# Side-chain replacements in a minibinder against an SRPBCC family protein

The target was an SRPBCC family protein from leotiomyceta.

Target sequence: MAVVKVYQYTGTVHAPIGEVWALLSAFGSPKLWIPDCILTTVEGFGIGSTRTIAFGANPNIMIRETLHSFDVPKYSVRLHVDRDDLPGVDSYATFFLKQISRHETEMTWIGESSIPDEEGRANLRVWLERTYSGFERRLNRLLAH

Starting binder sequence: SQEKIELILQFIDKLIELIDSISLVRVYIRYYPKYLKIIESGKYSIEELKEIAEILVEEFRKE

All structures and binding changes described here were computational predictions, not experimental observations.

## Trial 1: I16D and I19Y

What I16D and I19Y did was sharply reduce predicted binding. The binder's Ile16, in its first helix, had rested against target Ala26, Gly28 and Ser29, and both it and loop residue Ile19 had made backbone hydrogen bonds to target Lys31. The variant could not be placed reliably. Burying a charge or crowding the loop might have been responsible.

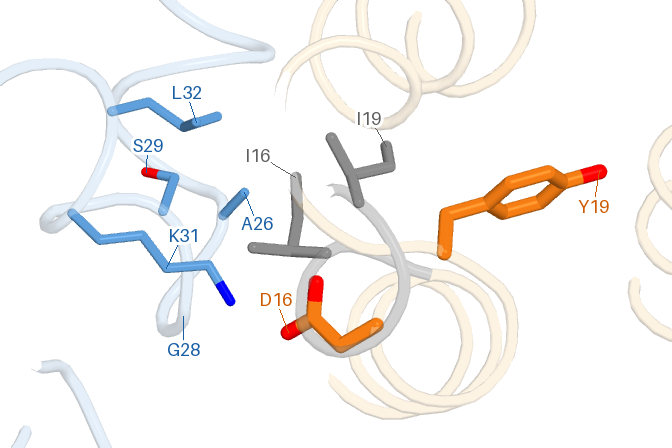
I16D and I19Y near target Ala26, Ser29 and Lys31, with old side chains gray, new ones orange and target residues blue. Only one of the repeated predictions is pictured each time, with dashes for its possible hydrogen bonds; the description keeps to bonds found in a majority of the models.

## Trial 2: R26K

Predicted affinity for the R26K variant went down. Arg26, in the binder's second helix, had hydrogen-bonded to the backbone of target Leu142 and Leu143, whereas the variant's binding mode was uncertain. Since lysine kept the charge, arginine's branched array of hydrogen-bond donors probably mattered.

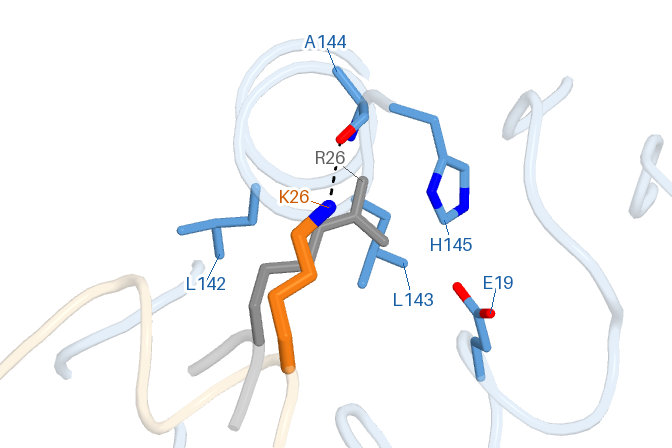
R26K beside target Glu19, Leu142 and Leu143.

## Trial 3: L9M and I29R

The L9M/I29R variant's modelled affinity appeared far lower than that of the current lead, still the starting design. Binder Leu9 had contacted target Gly46, Leu67 and Phe70, while binder Ile29 lay against target Glu19, Ala22 and Leu143. No dependable arrangement emerged for the variant. Arginine may have suited the partly nonpolar site poorly despite the nearby glutamate, but neither replacement was tested alone.

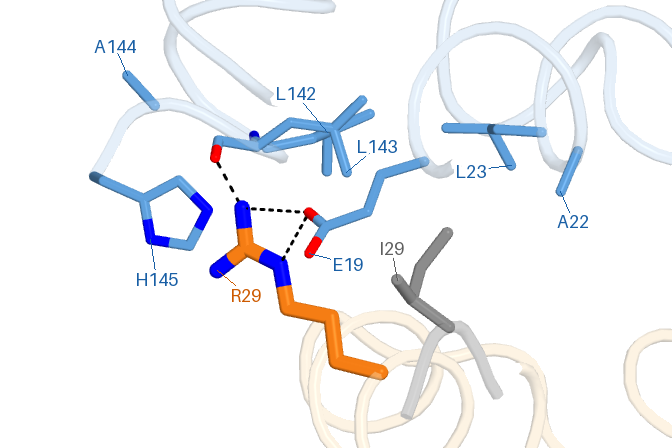
I29R among target Glu19, Ala22 and Leu143.

## Trial 4: I12Q

For I12Q, computed binding to the target was much higher. Binder Ile12 had only leaned on target Ala26; glutamine preserved that contact and added a hydrogen bond to target Ser25. The amide plausibly supplied a polar partner that a hydrocarbon could not. Elsewhere, binder Ile8 reached target Phe70 and binder Tyr32 hydrogen-bonded to target Trp21, although both backbone bonds to target Lys31 disappeared. This variant became the current lead.

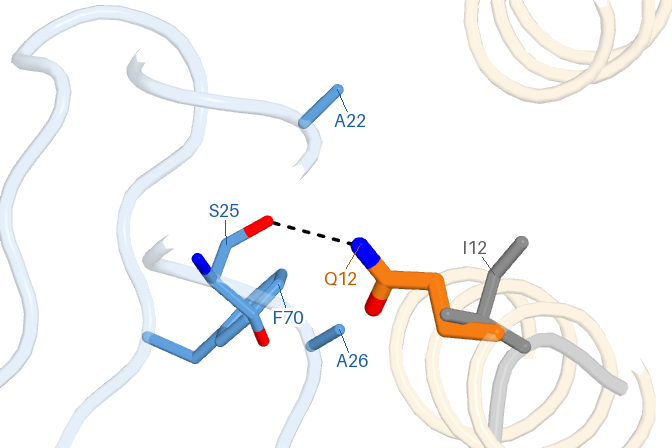
I12Q with target Ala22, Ser25, Ala26 and Phe70.

## Trial 5: Q10E and P33L

Q10E and P33L left the design a stronger binder in the prediction. Binder Glu10 lay against target Phe45, as glutamine had, and Leu33 grazed target Gly18 and Glu19, where proline had made no lasting contact. The backbone bonds to target Lys31 returned, while several packing contacts shifted.

The new side chains' contacts explained little, although removing proline may have steadied the second helix. Both replacements joined I12Q in the current lead.

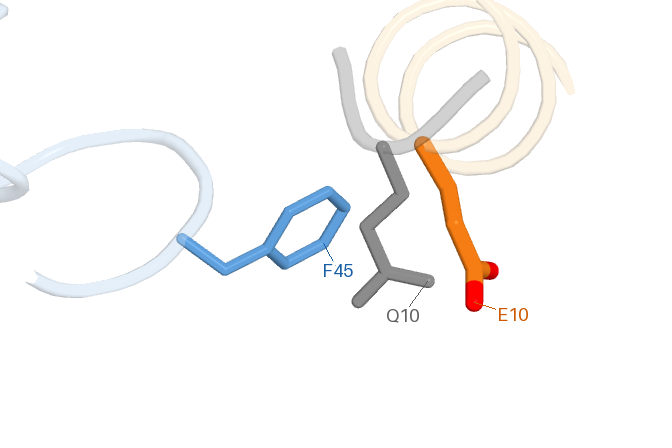
Q10E beside target Phe45.

## Trial 6: I16H

What I16H did was greatly weaken modelled binding. Histidine retained isoleucine's contacts with target Ala26 and Ser29 but lost Gly28 and the backbone bond to Lys31. Binder Ile19 also let go of target Lys31 and Leu32. A rigid, polar ring apparently fitted this surface less well than an aliphatic chain.

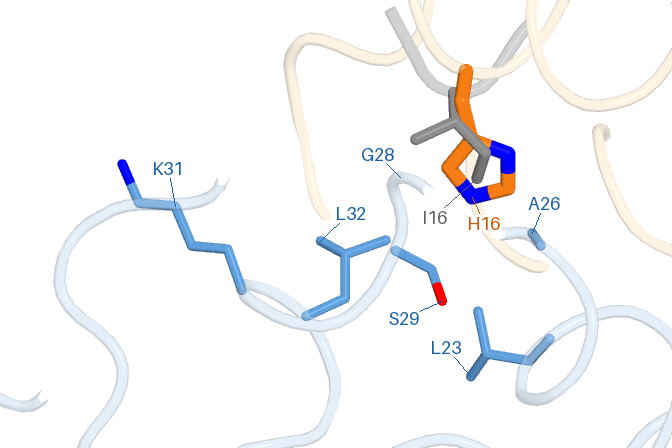
I16H near target Ala26, Gly28, Ser29 and Lys31.

## Trial 7: I5A and Y32V

Predicted affinity for the I5A/Y32V variant fell. Shortening binder Ile5 preserved contact with target Phe70 but gave up Val72. At binder position 32, valine still met target Ala22 but could not reproduce tyrosine's hydrogen bond to Trp21. Either loss could have contributed.

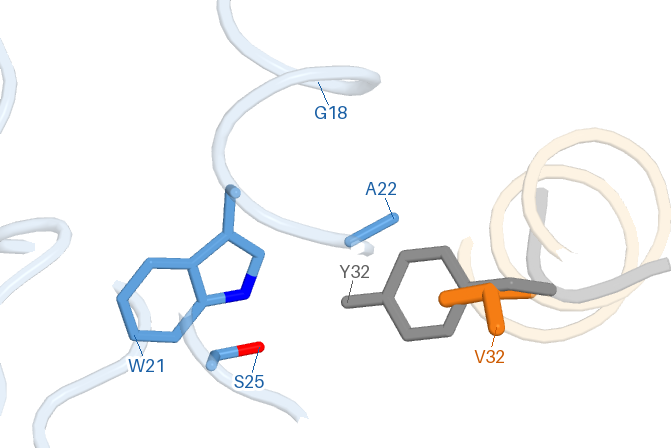
Y32V beside target Trp21 and Ala22.

## Trial 8: L9A and Q12F

Compared with the current lead, the L9A/Q12F variant appeared to have much lower computed affinity. Binder Leu9 had bridged target Phe45 and Phe70, and alanine held neither. Binder Gln12 had hydrogen-bonded to target Ser25 and, in this lead, the Ala22 backbone; phenylalanine merely brushed Ala26. Nonpolar packing and polar anchoring were thus lost together.

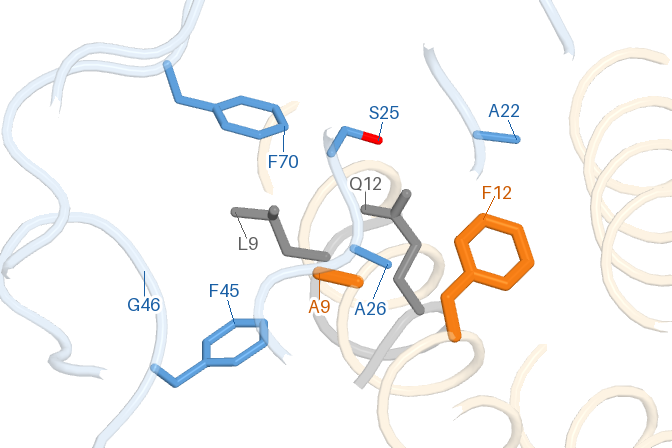
Q12F and L9A with target Ser25, Ala26, Phe45 and Phe70.

## Trial 9: I5W and Q12I

I5W and Q12I left the design a far weaker predicted binder. At binder position 5, tryptophan kept target Val72 but exchanged Phe70 for Trp21. Restoring binder Ile12 retained contact with target Ala26 and removed both of glutamine's hydrogen bonds. This agreed with trial 4, although the bulky tryptophan may have added its own cost.

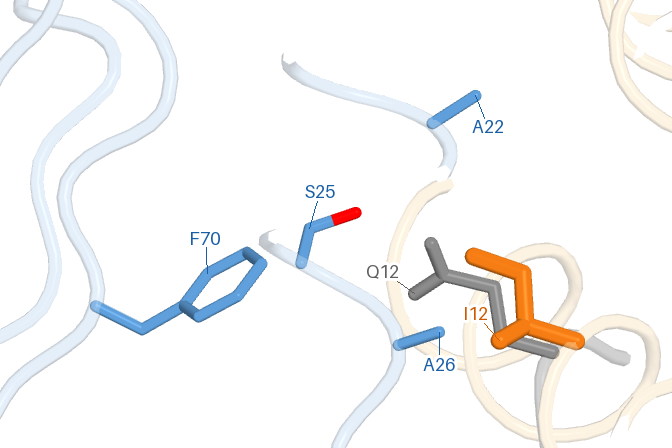
Q12I near target Ala22, Ser25 and Ala26.

## Trial 10: I16D and R26F

For I16D with R26F, modelled binding was far lower. Binder Asp16 formed a salt bridge with target Lys31 but lost the backbone bond to it, along with packing against Ala26 and Ser29. In the current lead, binder Arg26 had paired with target Glu19 and hydrogen-bonded to the backbone of Leu143 and Ala144; phenylalanine kept only the packing against Leu143. The new charge pair seemingly could not repay these losses.

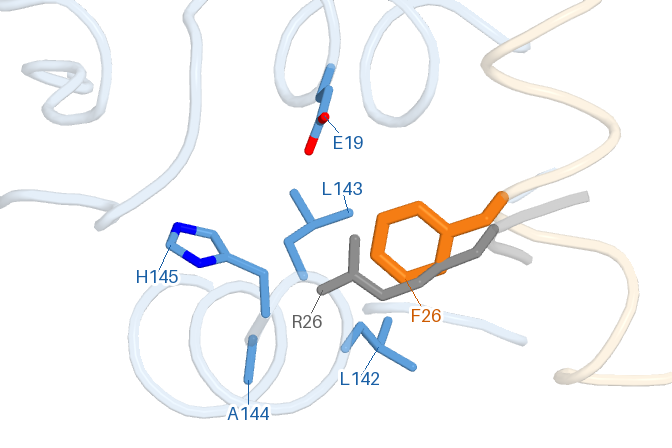
R26F among target Glu19, Leu143 and Ala144.

## Trial 11: L9K and R26Y

What L9K and R26Y did was cut expected binding severely. With no trustworthy placement, the new contacts remained unknown. Lysine presumably brought charge to where binder Leu9 had met two target phenylalanines, while tyrosine could not have replaced binder Arg26's salt bridge to target Glu19.

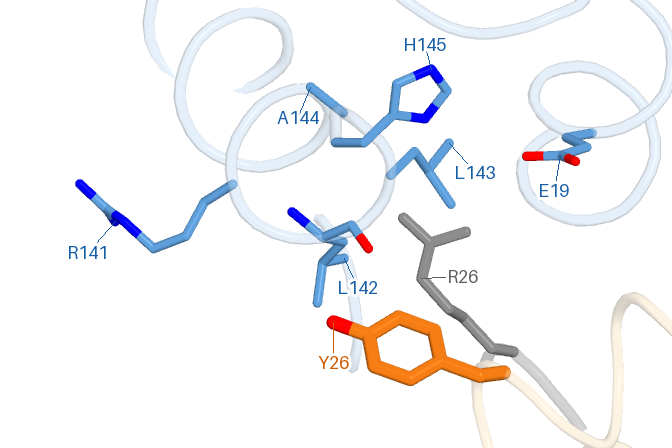
R26Y, laid onto the earlier design's pose, near target Glu19, Leu143 and Ala144.

## Trial 12: Q12W and I16T

Predicted affinity for the Q12W/I16T variant dropped steeply, and its position on the target was unresolved. Tryptophan lacked the amide that had linked binder Gln12 to target Ala22 and Ser25. Threonine offered less nonpolar surface than binder Ile16 had laid over target Ala26, Gly28 and Ser29. Both were plausible liabilities.

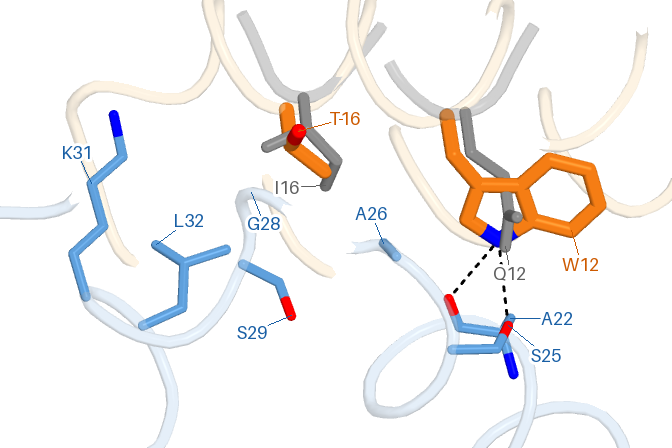
Q12W and I16T with target Ala22, Ser25, Ala26 and Ser29.

## Trial 13: I16M and I19V

The I16M/I19V variant's computed affinity seemed about the same as the current lead's. Binder Met16 preserved all of isoleucine's contacts and also reached target Leu32. Binder Val19 kept the backbone bond to target Lys31 and the contact with Leu32. These positions apparently tolerated similar nonpolar side chains, but neither replacement was carried forward.

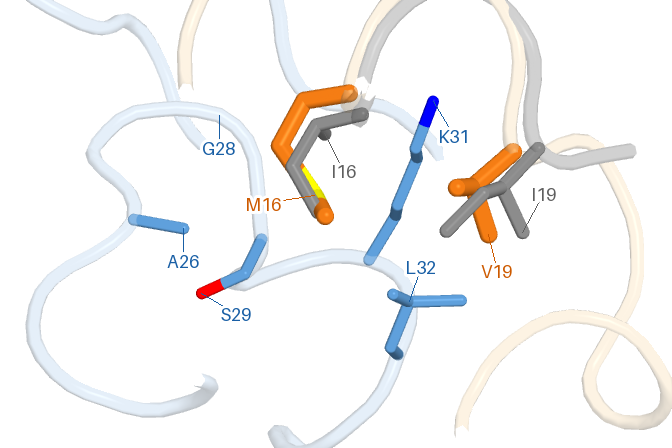
I16M and I19V near target Gly28, Lys31 and Leu32.

## Trial 14: I5V

For I5V, predicted binding was roughly steady, and the current lead stayed unchanged. Valine held target Phe70 but no longer reached Val72, suggesting that the latter contact was dispensable. This hinted that Y32V had mattered in trial 7, although alanine at binder position 5 might have cost more than valine.

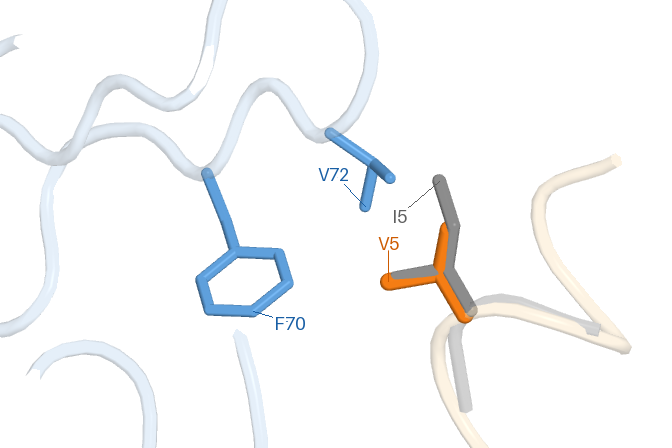
I5V beside target Phe70 and Val72.

## Trial 15: Q12S and Y28I

Q12S and Y28I left the design a much weaker binder in the model. Binder Ser12 touched target Ala26 but made neither of glutamine's hydrogen bonds, probably for lack of reach. Binder Tyr28 had rested on target Ala22 and bonded to its backbone, whereas isoleucine only skimmed Leu32. The two effects could not be separated.

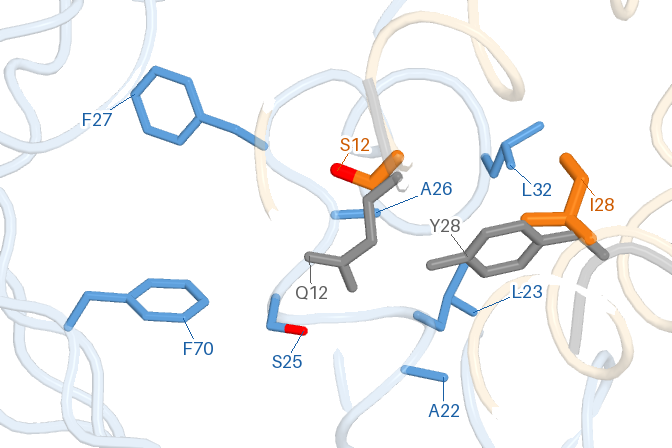
Q12S and Y28I with target Ala22, Ser25, Ala26 and Leu32.

## Trial 16: Y32E

What Y32E did was strongly reduce predicted binding. Glutamate stayed against target Ala22 but lost tyrosine's hydrogen bond to Trp21. The bonds from binder Gln12 to target Ala22 and from binder Ile16 to target Lys31 also vanished. As with valine, a shorter side chain seemed unable to stand in for the phenol, and the negative charge may have added a penalty.

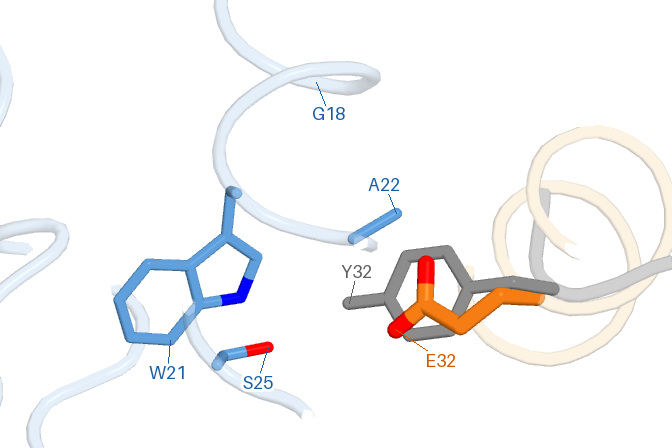
Y32E near target Gly18, Trp21, Ala22 and Ser25.

## The final design and the target's preferences

The best design came from trial 5 and carried Q10E, I12Q and P33L. Its predicted binding was far stronger than the starting design's, and its interface was modelled with confidence.

Final binder sequence: SQEKIELILEFQDKLIELIDSISLVRVYIRYYLKYLKIIESGKYSIEELKEIAEILVEEFRKE

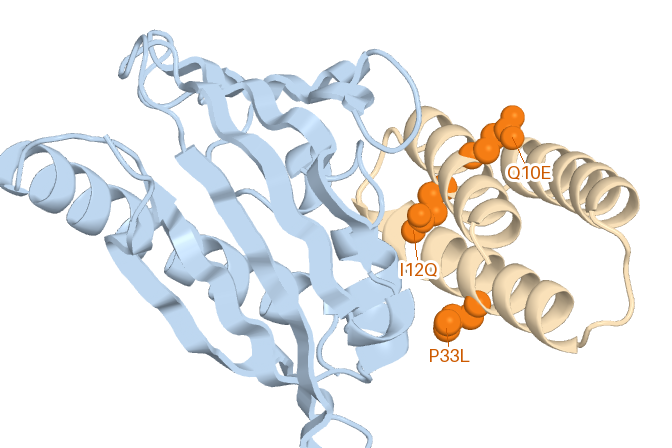
The final complex, with the target pale blue, the binder pale orange and side chains differing from the start as orange spheres.

The predictions favored nonpolar packing combined with well-placed hydrogen bonds. On the binder's first helix, this meant glutamine at 12 to reach target Ser25 and Ala22, leucine at 9 against target Phe45 and Phe70, and isoleucine or valine at 5. Binder positions 16 and 19 suited nonpolar chains, either two isoleucines or methionine with valine. On the second helix, they favored arginine at 26 for target Glu19 and the backbone around Leu143, and tyrosines at 28 and 32 for target Ala22 and Trp21. Binder Glu10 and Leu33 were favored as a pair, and the evidence for positions 9, 19 and 28 likewise came only from paired replacements.

The clearest choices to avoid in the binder were isoleucine at 12, histidine at 16, lysine at 26 and glutamate at 32. Paired trials also argued, less directly, against aromatic rings at 12 or 26 and charges at 9, 16 or 29.